The target is a DUF3887 domain-containing protein from Gilvimarinus.

Target sequence: MLRRLTATLLCLLCFHFVQAYEPSPQERQNAQATALQYIEHLNAGEYREAYDMHSELLNQRMDYERFAKSQAAFSDNSGKSLSDTLVGANWQLDPAKAPAEGFYVEYEFACEYQNVTPCEQTLVLYSELGERFSVMRHSRSYVNTQTGKRTGRFIAKPGNFSRL

Starting binder sequence: MTYDELMDLFDEKMDEYPAGIMFFPVENSDGTYDVELIFFADDGSHITVELEADLTKDEVYSLAEEVKKRAEAKGIDFDDSAMSLLN

A model of the two together, with the target as the first chain:
């Protein structure tokens, strides 16, 4: 249950039969280069370049203008990027309920910006063959130090929707 | 959690993040749907609730209508433009 959006996001280790996949050195290099390039584009305000790294599925849900406006607003409120540090990677091959077969990796980065702390970024990347990766999901979790407001994500699992 | 508890959660998030709501259906591989709701504050902060409920298409429409009613009652802008993806 929990894992459908998160299996679509592709890092849930809550599957009974899912084992962690060990990527080849080349797969790891290709995915990590993509993740770092994507973050670099966002930090540089190069939103078209970042948008072009998205999967088609992500871009069907969020058009360029909405994406660019959202990222610019974050940049305006958070200030300059100070650091991005890779802290974890979770690989899966052909995860159950994923939108497509292939290689999935969820990266976790610790981030620092002038006006937000603590800060974490999550990237989910996808590749059919392990060569070219696209961004399937990107999210941040942080606290705005000027307002105390939190940005983040949590999962709700209601038991019965028959009343809808 | 129950449906009523979920609505209480949504009301709580609307009170904490009253600047707007975006509603995104997410199709699962088996043809059911999950939903992402994003609640915005005026400073650009936002909370995303990932609703993992394996909804039918009709249940997604009903949920969107209910959240819209609640948002409108609180004067909160509700963006359901992504509902076009259900067609």
């Amino acid at each position: 249950m929990l894992r459908r959006l998160t299996a679509t996001l592709l890092c849930l280790l809550c599957f009974h039969f899912v084992q962690a996949y060990e990527p080849s050195p080349q797969e790891r290099q290709n995915a990590q280069a993509t993740a770092l390039q994507y973050i670099e584009h966002l930090n540089a305000g190069e939103y078209r370049e970042a948008y072009d790294m998205h999967s088609e599925l992500l871009n069907q849900r969020m058009d360029y203008e909405r994406f660019a406006k959202s990222q610019a607003a974050f940049s305006d409120n958070s200030g300059k990027s100070l650091s991005d540090t890779l802290v974890g990677a979770n690989w899966q091959l052909d995860p159950a309920k994923a939108p497509a077969e292939g290689f999935y990796v969820e990266y976790e980065f610790a981030c620092e910006y002038q006006n937000v702390t603590p800060c974490e970024q999550t990237l989910v990347l996808y590749s059919e063959l392990g060569e070219r990766f696209s961004v399937m999901r990107h999210s941040r979790s942080y606290v705005n130090t000027q307002t105390g407001k939190r940005t983040g994500r949590f999962i709700a699992k209601p038991g019965n929707f028959s009343r809808l | 959690m129950t449906y009523d508890e979920l609505m209480d959660l949504f009301d709580e998030k609307m009170d904490e993040y009253p600047a707007g709501i975006m509603f995104f259906p997410v199709e699962n591989s088996d043809g059911t749907y999950d939903v992402e709701l994003i609640f915005f504050a005026d400073d650009g902060s936002h909370i995303t609730v990932e609703l993992e409920a394996d909804l039918t298409k009709d249940e997604v429409y009903s949920l969107a209508e209910e959240v819209k009613k609640r948002a409108e009652a609180k004067g909160i802008d509700f963006d359901d433009s992504a509902m076009s993806l259900l067609n």

None of these binders has been made or tested, so every structure and binding effect is a prediction.

What does F24L do in the binder's first strand?

Predicted binding is essentially unchanged, and the starting design remains the running best. F24 only grazes target R61, so little is lost when leucine makes no lasting contact.

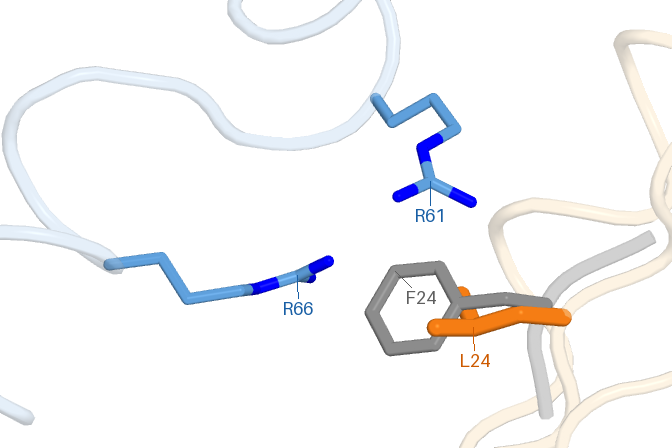
F24L near target R61 and R66, with the old side chain gray, the new one orange and target residues blue. Only one of the repeated predictions is pictured each time, with dashes for its possible hydrogen bonds; the text follows the consensus of the predictions, so the two can differ.

How does I47Y+D54E+E59D+L85R fare?

It is predicted to bind far worse and is dropped. Binder I47, in the third strand, lies against target R150, G152 and F154, while the other mutated residues have little or no contact. A bulky tyrosine may not fit there, but the variant cannot be placed reliably on the target, and no mutation is isolated.

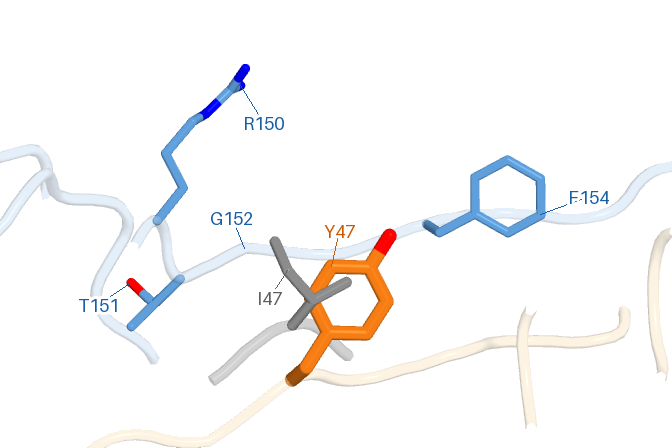
I47Y beside target R150, T151, G152 and F154.

Does shortening a third-strand acid with E52D matter?

The mutation is predicted to be harmless, though it is not kept. Aspartate retains the backbone hydrogen bond to target A156 and trades contact with I155 for a salt bridge to K157. Binder L51 meanwhile loses touch with target A156 and P158, so gains and losses may cancel.

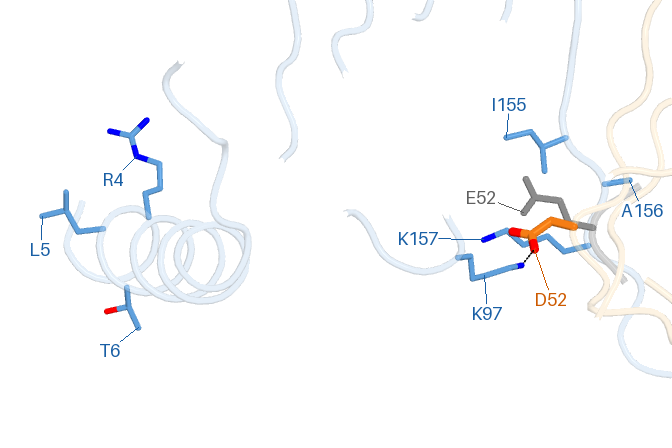
E52D with target I155, A156 and K157 among the surrounding residues.

What about E16P+E36Q+D43L+T48K?

Predicted binding is sharply reduced, with no dependable model of the complex, and the running best stands. The mutations remove the charge that pairs binder E36 with target R61 and the D43 side chain that hydrogen-bonds to target N144 and T147. They also put a lysine beside target R153, where like charges could repel. Any of these may contribute.

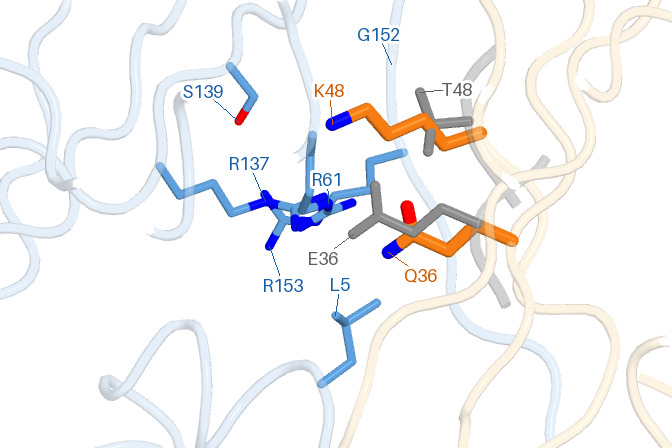
T48K and E36Q overlaid on the earlier design's pose, near target R61, R137 and R153.

What follows from E59L in the second helix?

It performs about like the running best in silico and is set aside. Glutamate skims target F161 and S162, whereas leucine makes a nonpolar contact with L164. Binder F24 also settles against target R61, but binder L51 and L63 lose their contacts, perhaps offsetting the gains.

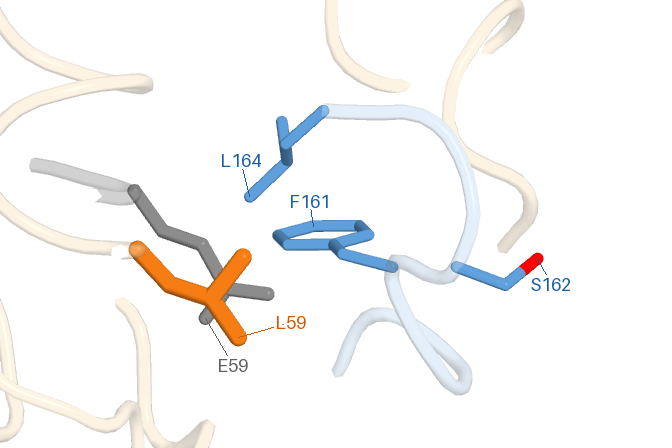
E59L near target F161, S162 and L164.

And E59D at the same position?

Predicted binding is again about the same, so E59 stays. The shorter acid holds no steady contact, and binder M1 and L51 lose some packing. The original glutamate appears to contribute little.

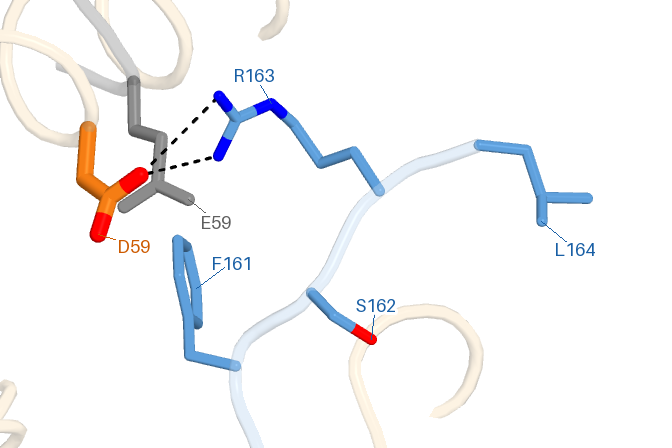
E59D near target F161, S162, R163 and L164.

What happens with F24H?

This mutation is predicted to weaken binding greatly and is rejected. No reliable bound arrangement emerges, which the faint contact of F24 with target R61 does not explain. Since leucine is tolerated and the more polar histidine is not, the position may need a hydrophobic side chain, possibly for the binder's own fold.

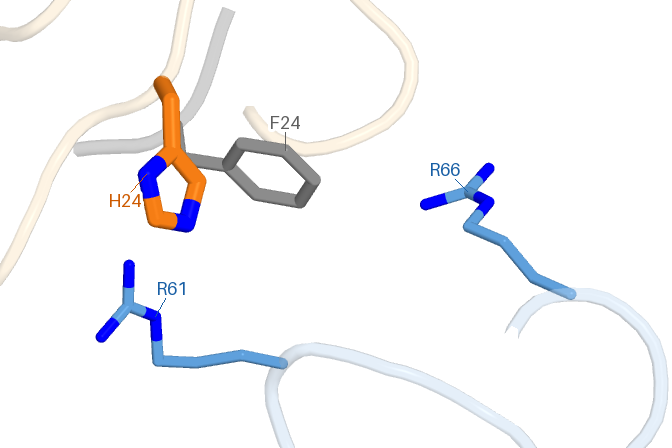
F24H superimposed on the earlier pose, near target R61 and R66.

Does S29D, in a binder loop, change anything?

It is predicted to be neutral and is not carried forward. Serine brushes target K97 and A98, and aspartate adds only a glancing contact with A96, forming no salt bridge to the lysine. Elsewhere, binder F24 gains contact with target R61.

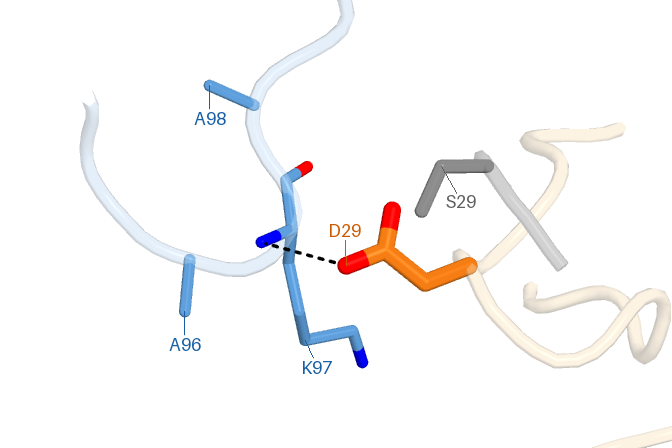
S29D beside target A96, K97 and A98.

Where does E16R+S29L+D43K+L51V lead?

The variant underperforms badly in silico and is discarded, with its position on the target uncertain. D43K removes the acid that bonds to target N144 and T147, and both it and E16R bring positive charge near target K149. Repulsion is plausible, but this step cannot separate the causes.

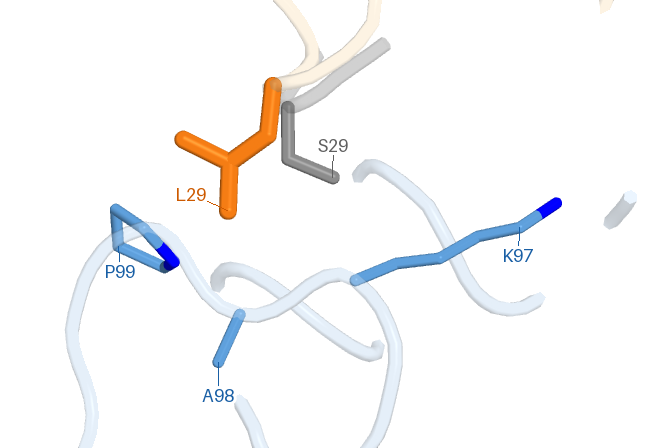
S29L overlaid on the earlier pose, beside target K97, A98 and P99.

What comes of L9Y+S29G+L51V+E59Q?

Predicted binding is improved, and this becomes the running best. In the first helix, binder Y9 rests on target F154 as leucine did. G29 forms backbone hydrogen bonds with target K97 and A98, perhaps because glycine lets the loop bend more freely. The smaller V51 keeps target P158 but loses A156, and Q59 reaches target L164.

Binder M1 also gains target F154, while binder K13, V49 and L63 lose their contacts. The new loop bonds are an attractive explanation, but the credit belongs to the set.

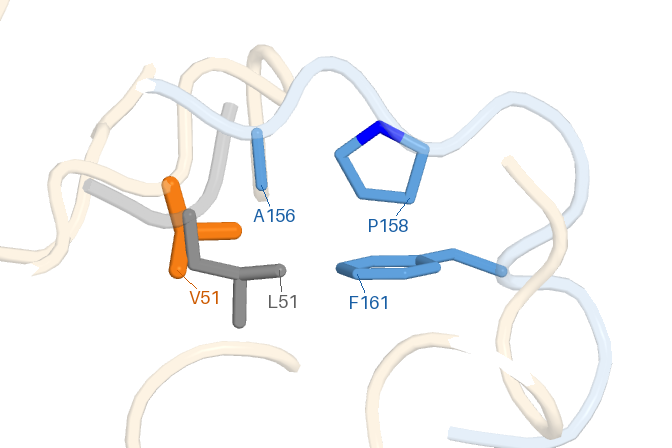
L51V near target A156, P158 and F161.

What does G29I do on this new background?

It is predicted to strengthen binding and joins the running best. Isoleucine keeps the backbone bond to target A98, gives up the one to K97, and lays its side chain against A100 and E101. Target K97 now forms a salt bridge with binder D30 and a hydrogen bond with binder T32. The loop evidently does not require glycine, and seems to profit from added packing and better-placed neighbors.

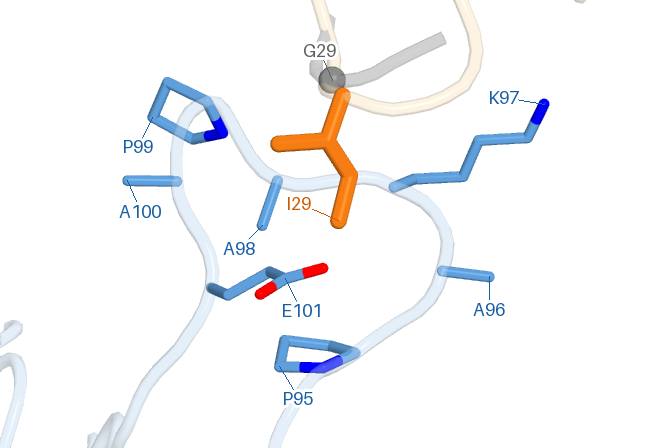
G29I beside the target loop from P95 to E101.

How does M22W+F24Q+D43N+S45Y compare?

It is predicted to be very harmful and is not adopted. In the running best, binder M22, F24 and S45 lean on target R66, R61 and K149, respectively, and D43 bonds to target N144 and T147. Large rings could crowd these sites, D43N removes a charge, and F24Q echoes the polar change of F24H. Without a trustworthy complex, these remain possibilities.

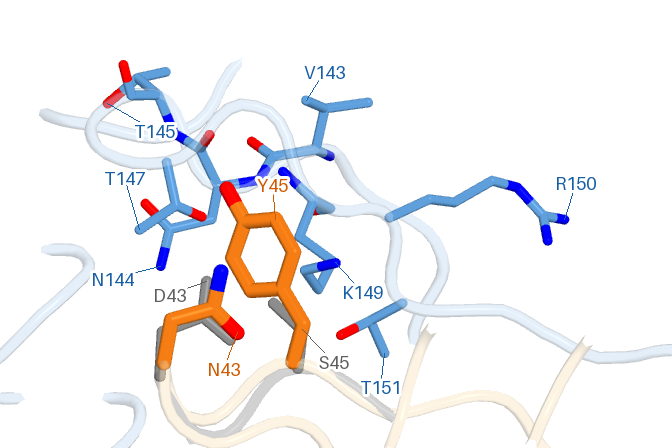
S45Y and D43N superimposed on the earlier pose, near target N144, T147 and K149.

What is the effect of Y3F+Y9L+I29D+I47V?

Predicted binding falls steeply, no convincing placement is found, and the running best is retained. Binder Y3 had rested on target F161, R163 and L164, Y9 on F154, I29 on A100 and E101, and I47 on R150 through G152. L9 and D29 were tolerated in earlier designs, although aspartate probably forfeits the isoleucine's packing. Trimming I47 or removing the Y3 hydroxyl may add to the damage, but neither is tested alone.

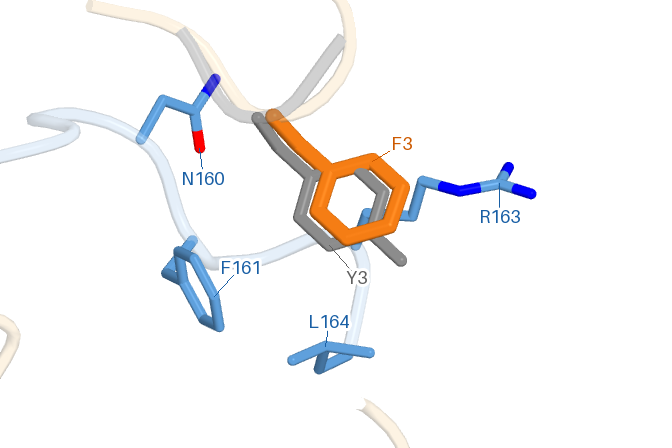
Y3F overlaid on the earlier pose, near target N160, F161, R163 and L164.

How about Y9F+F24L+N28L+L55M?

This set is predicted to bind much worse and is left behind. Binder F9 and M55 still meet target F154 and F161, and L24 swaps packing on target R61 for a hydrogen bond through its backbone. L28 lies along target K97 through P99 but cannot reproduce asparagine's hydrogen bond to the A98 backbone. That loss may matter, as may the reduced packing by binder M1, Y17 and E50, despite a new contact between binder L6 and target P158.

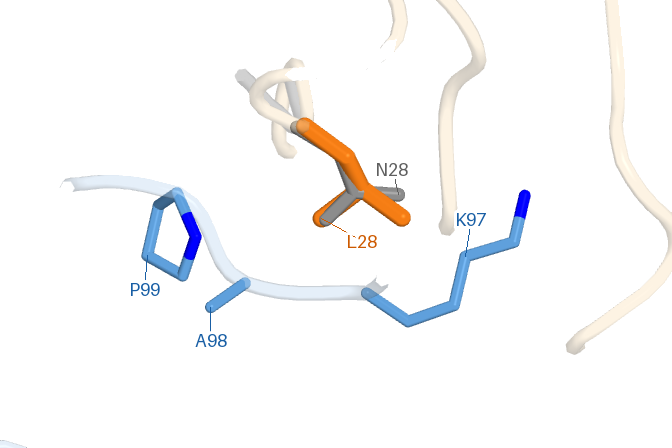
N28L beside target K97, A98 and P99.

What does E27P do in the first strand?

It leaves predicted binding about where it was, so E27 remains. Both residues only skim target A98 and P99, suggesting that this side chain matters little to the interface.

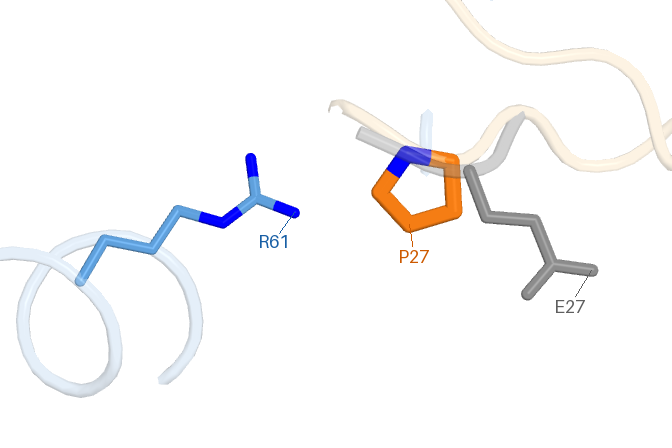
E27P shown with target R61.

What happens when D54K reverses a loop charge?

Predicted binding is greatly reduced, and D54 is kept. In the running best it forms a salt bridge with target K97, whereas lysine finds no stable partner. Binder N28 also loses target K97, I29 loses its backbone bond to target A98, and Y17 loses target K149. New contacts from binder I29, D43 and G44 do not compensate. The charge reversal likely unsettles the grip on the target loop, even though D54 had no lasting contact in the starting design.

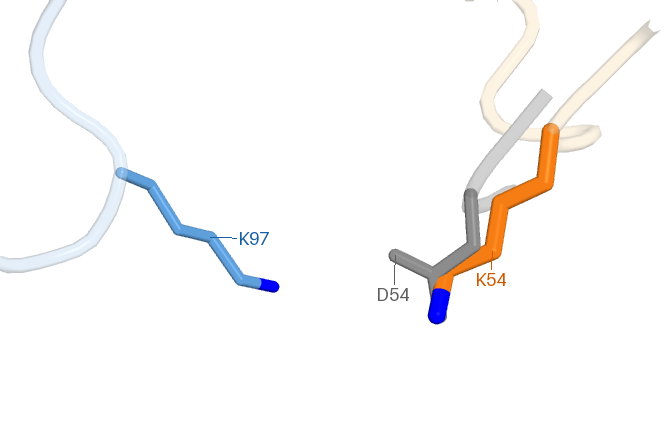
D54K near target K97.

Which design comes out best overall?

It is the one carrying L9Y+S29I+L51V+E59Q relative to the start. It is predicted to bind far better than the starting design, and its interface is modelled with confidence.

Final binder sequence: MTYDELMDYFDEKMDEYPAGIMFFPVENIDGTYDVELIFFADDGSHITVEVEADLTKDQVYSLAEEVKKRAEAKGIDFDDSAMSLLN

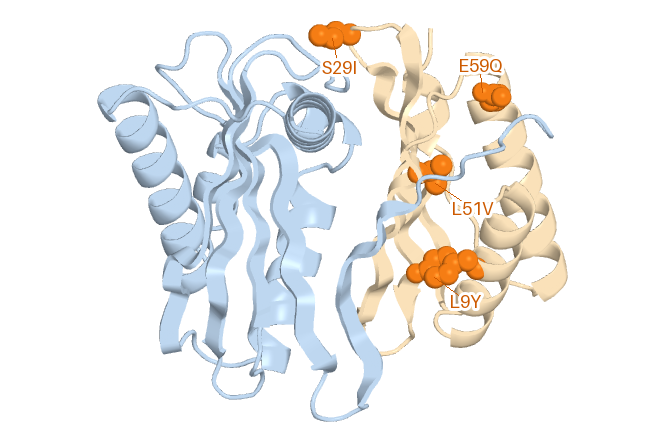
The final complex, with the target pale blue, the binder pale orange and side chains that differ from the start as orange spheres.

So what does this target want from a binder?

The predictions favor a strand that pairs with the target's backbone, here binder H46, T48, E50 and E52 against target G152, F154 and A156. Around it, they favor nonpolar or aromatic side chains at binder positions 1, 3, 6, 9, 51 and 55 to cover target F154, P158 and F161. Acids suit the target's many basic residues: binder E36, E50 and D79 meet its arginines, and D30 and D54 meet K97. At the target's K97 to E101 loop, single mutations give the clearest support to isoleucine at binder position 29 and to aspartate over lysine at 54.

The predictions disfavor a positive charge at binder position 54 and a polar replacement for F24. Keeping binder N28 and D43 for their hydrogen bonds and I47 for its fit also looks prudent, though that evidence comes only from combined mutations. Binder positions 27, 52 and 59 tolerate the single changes tried there.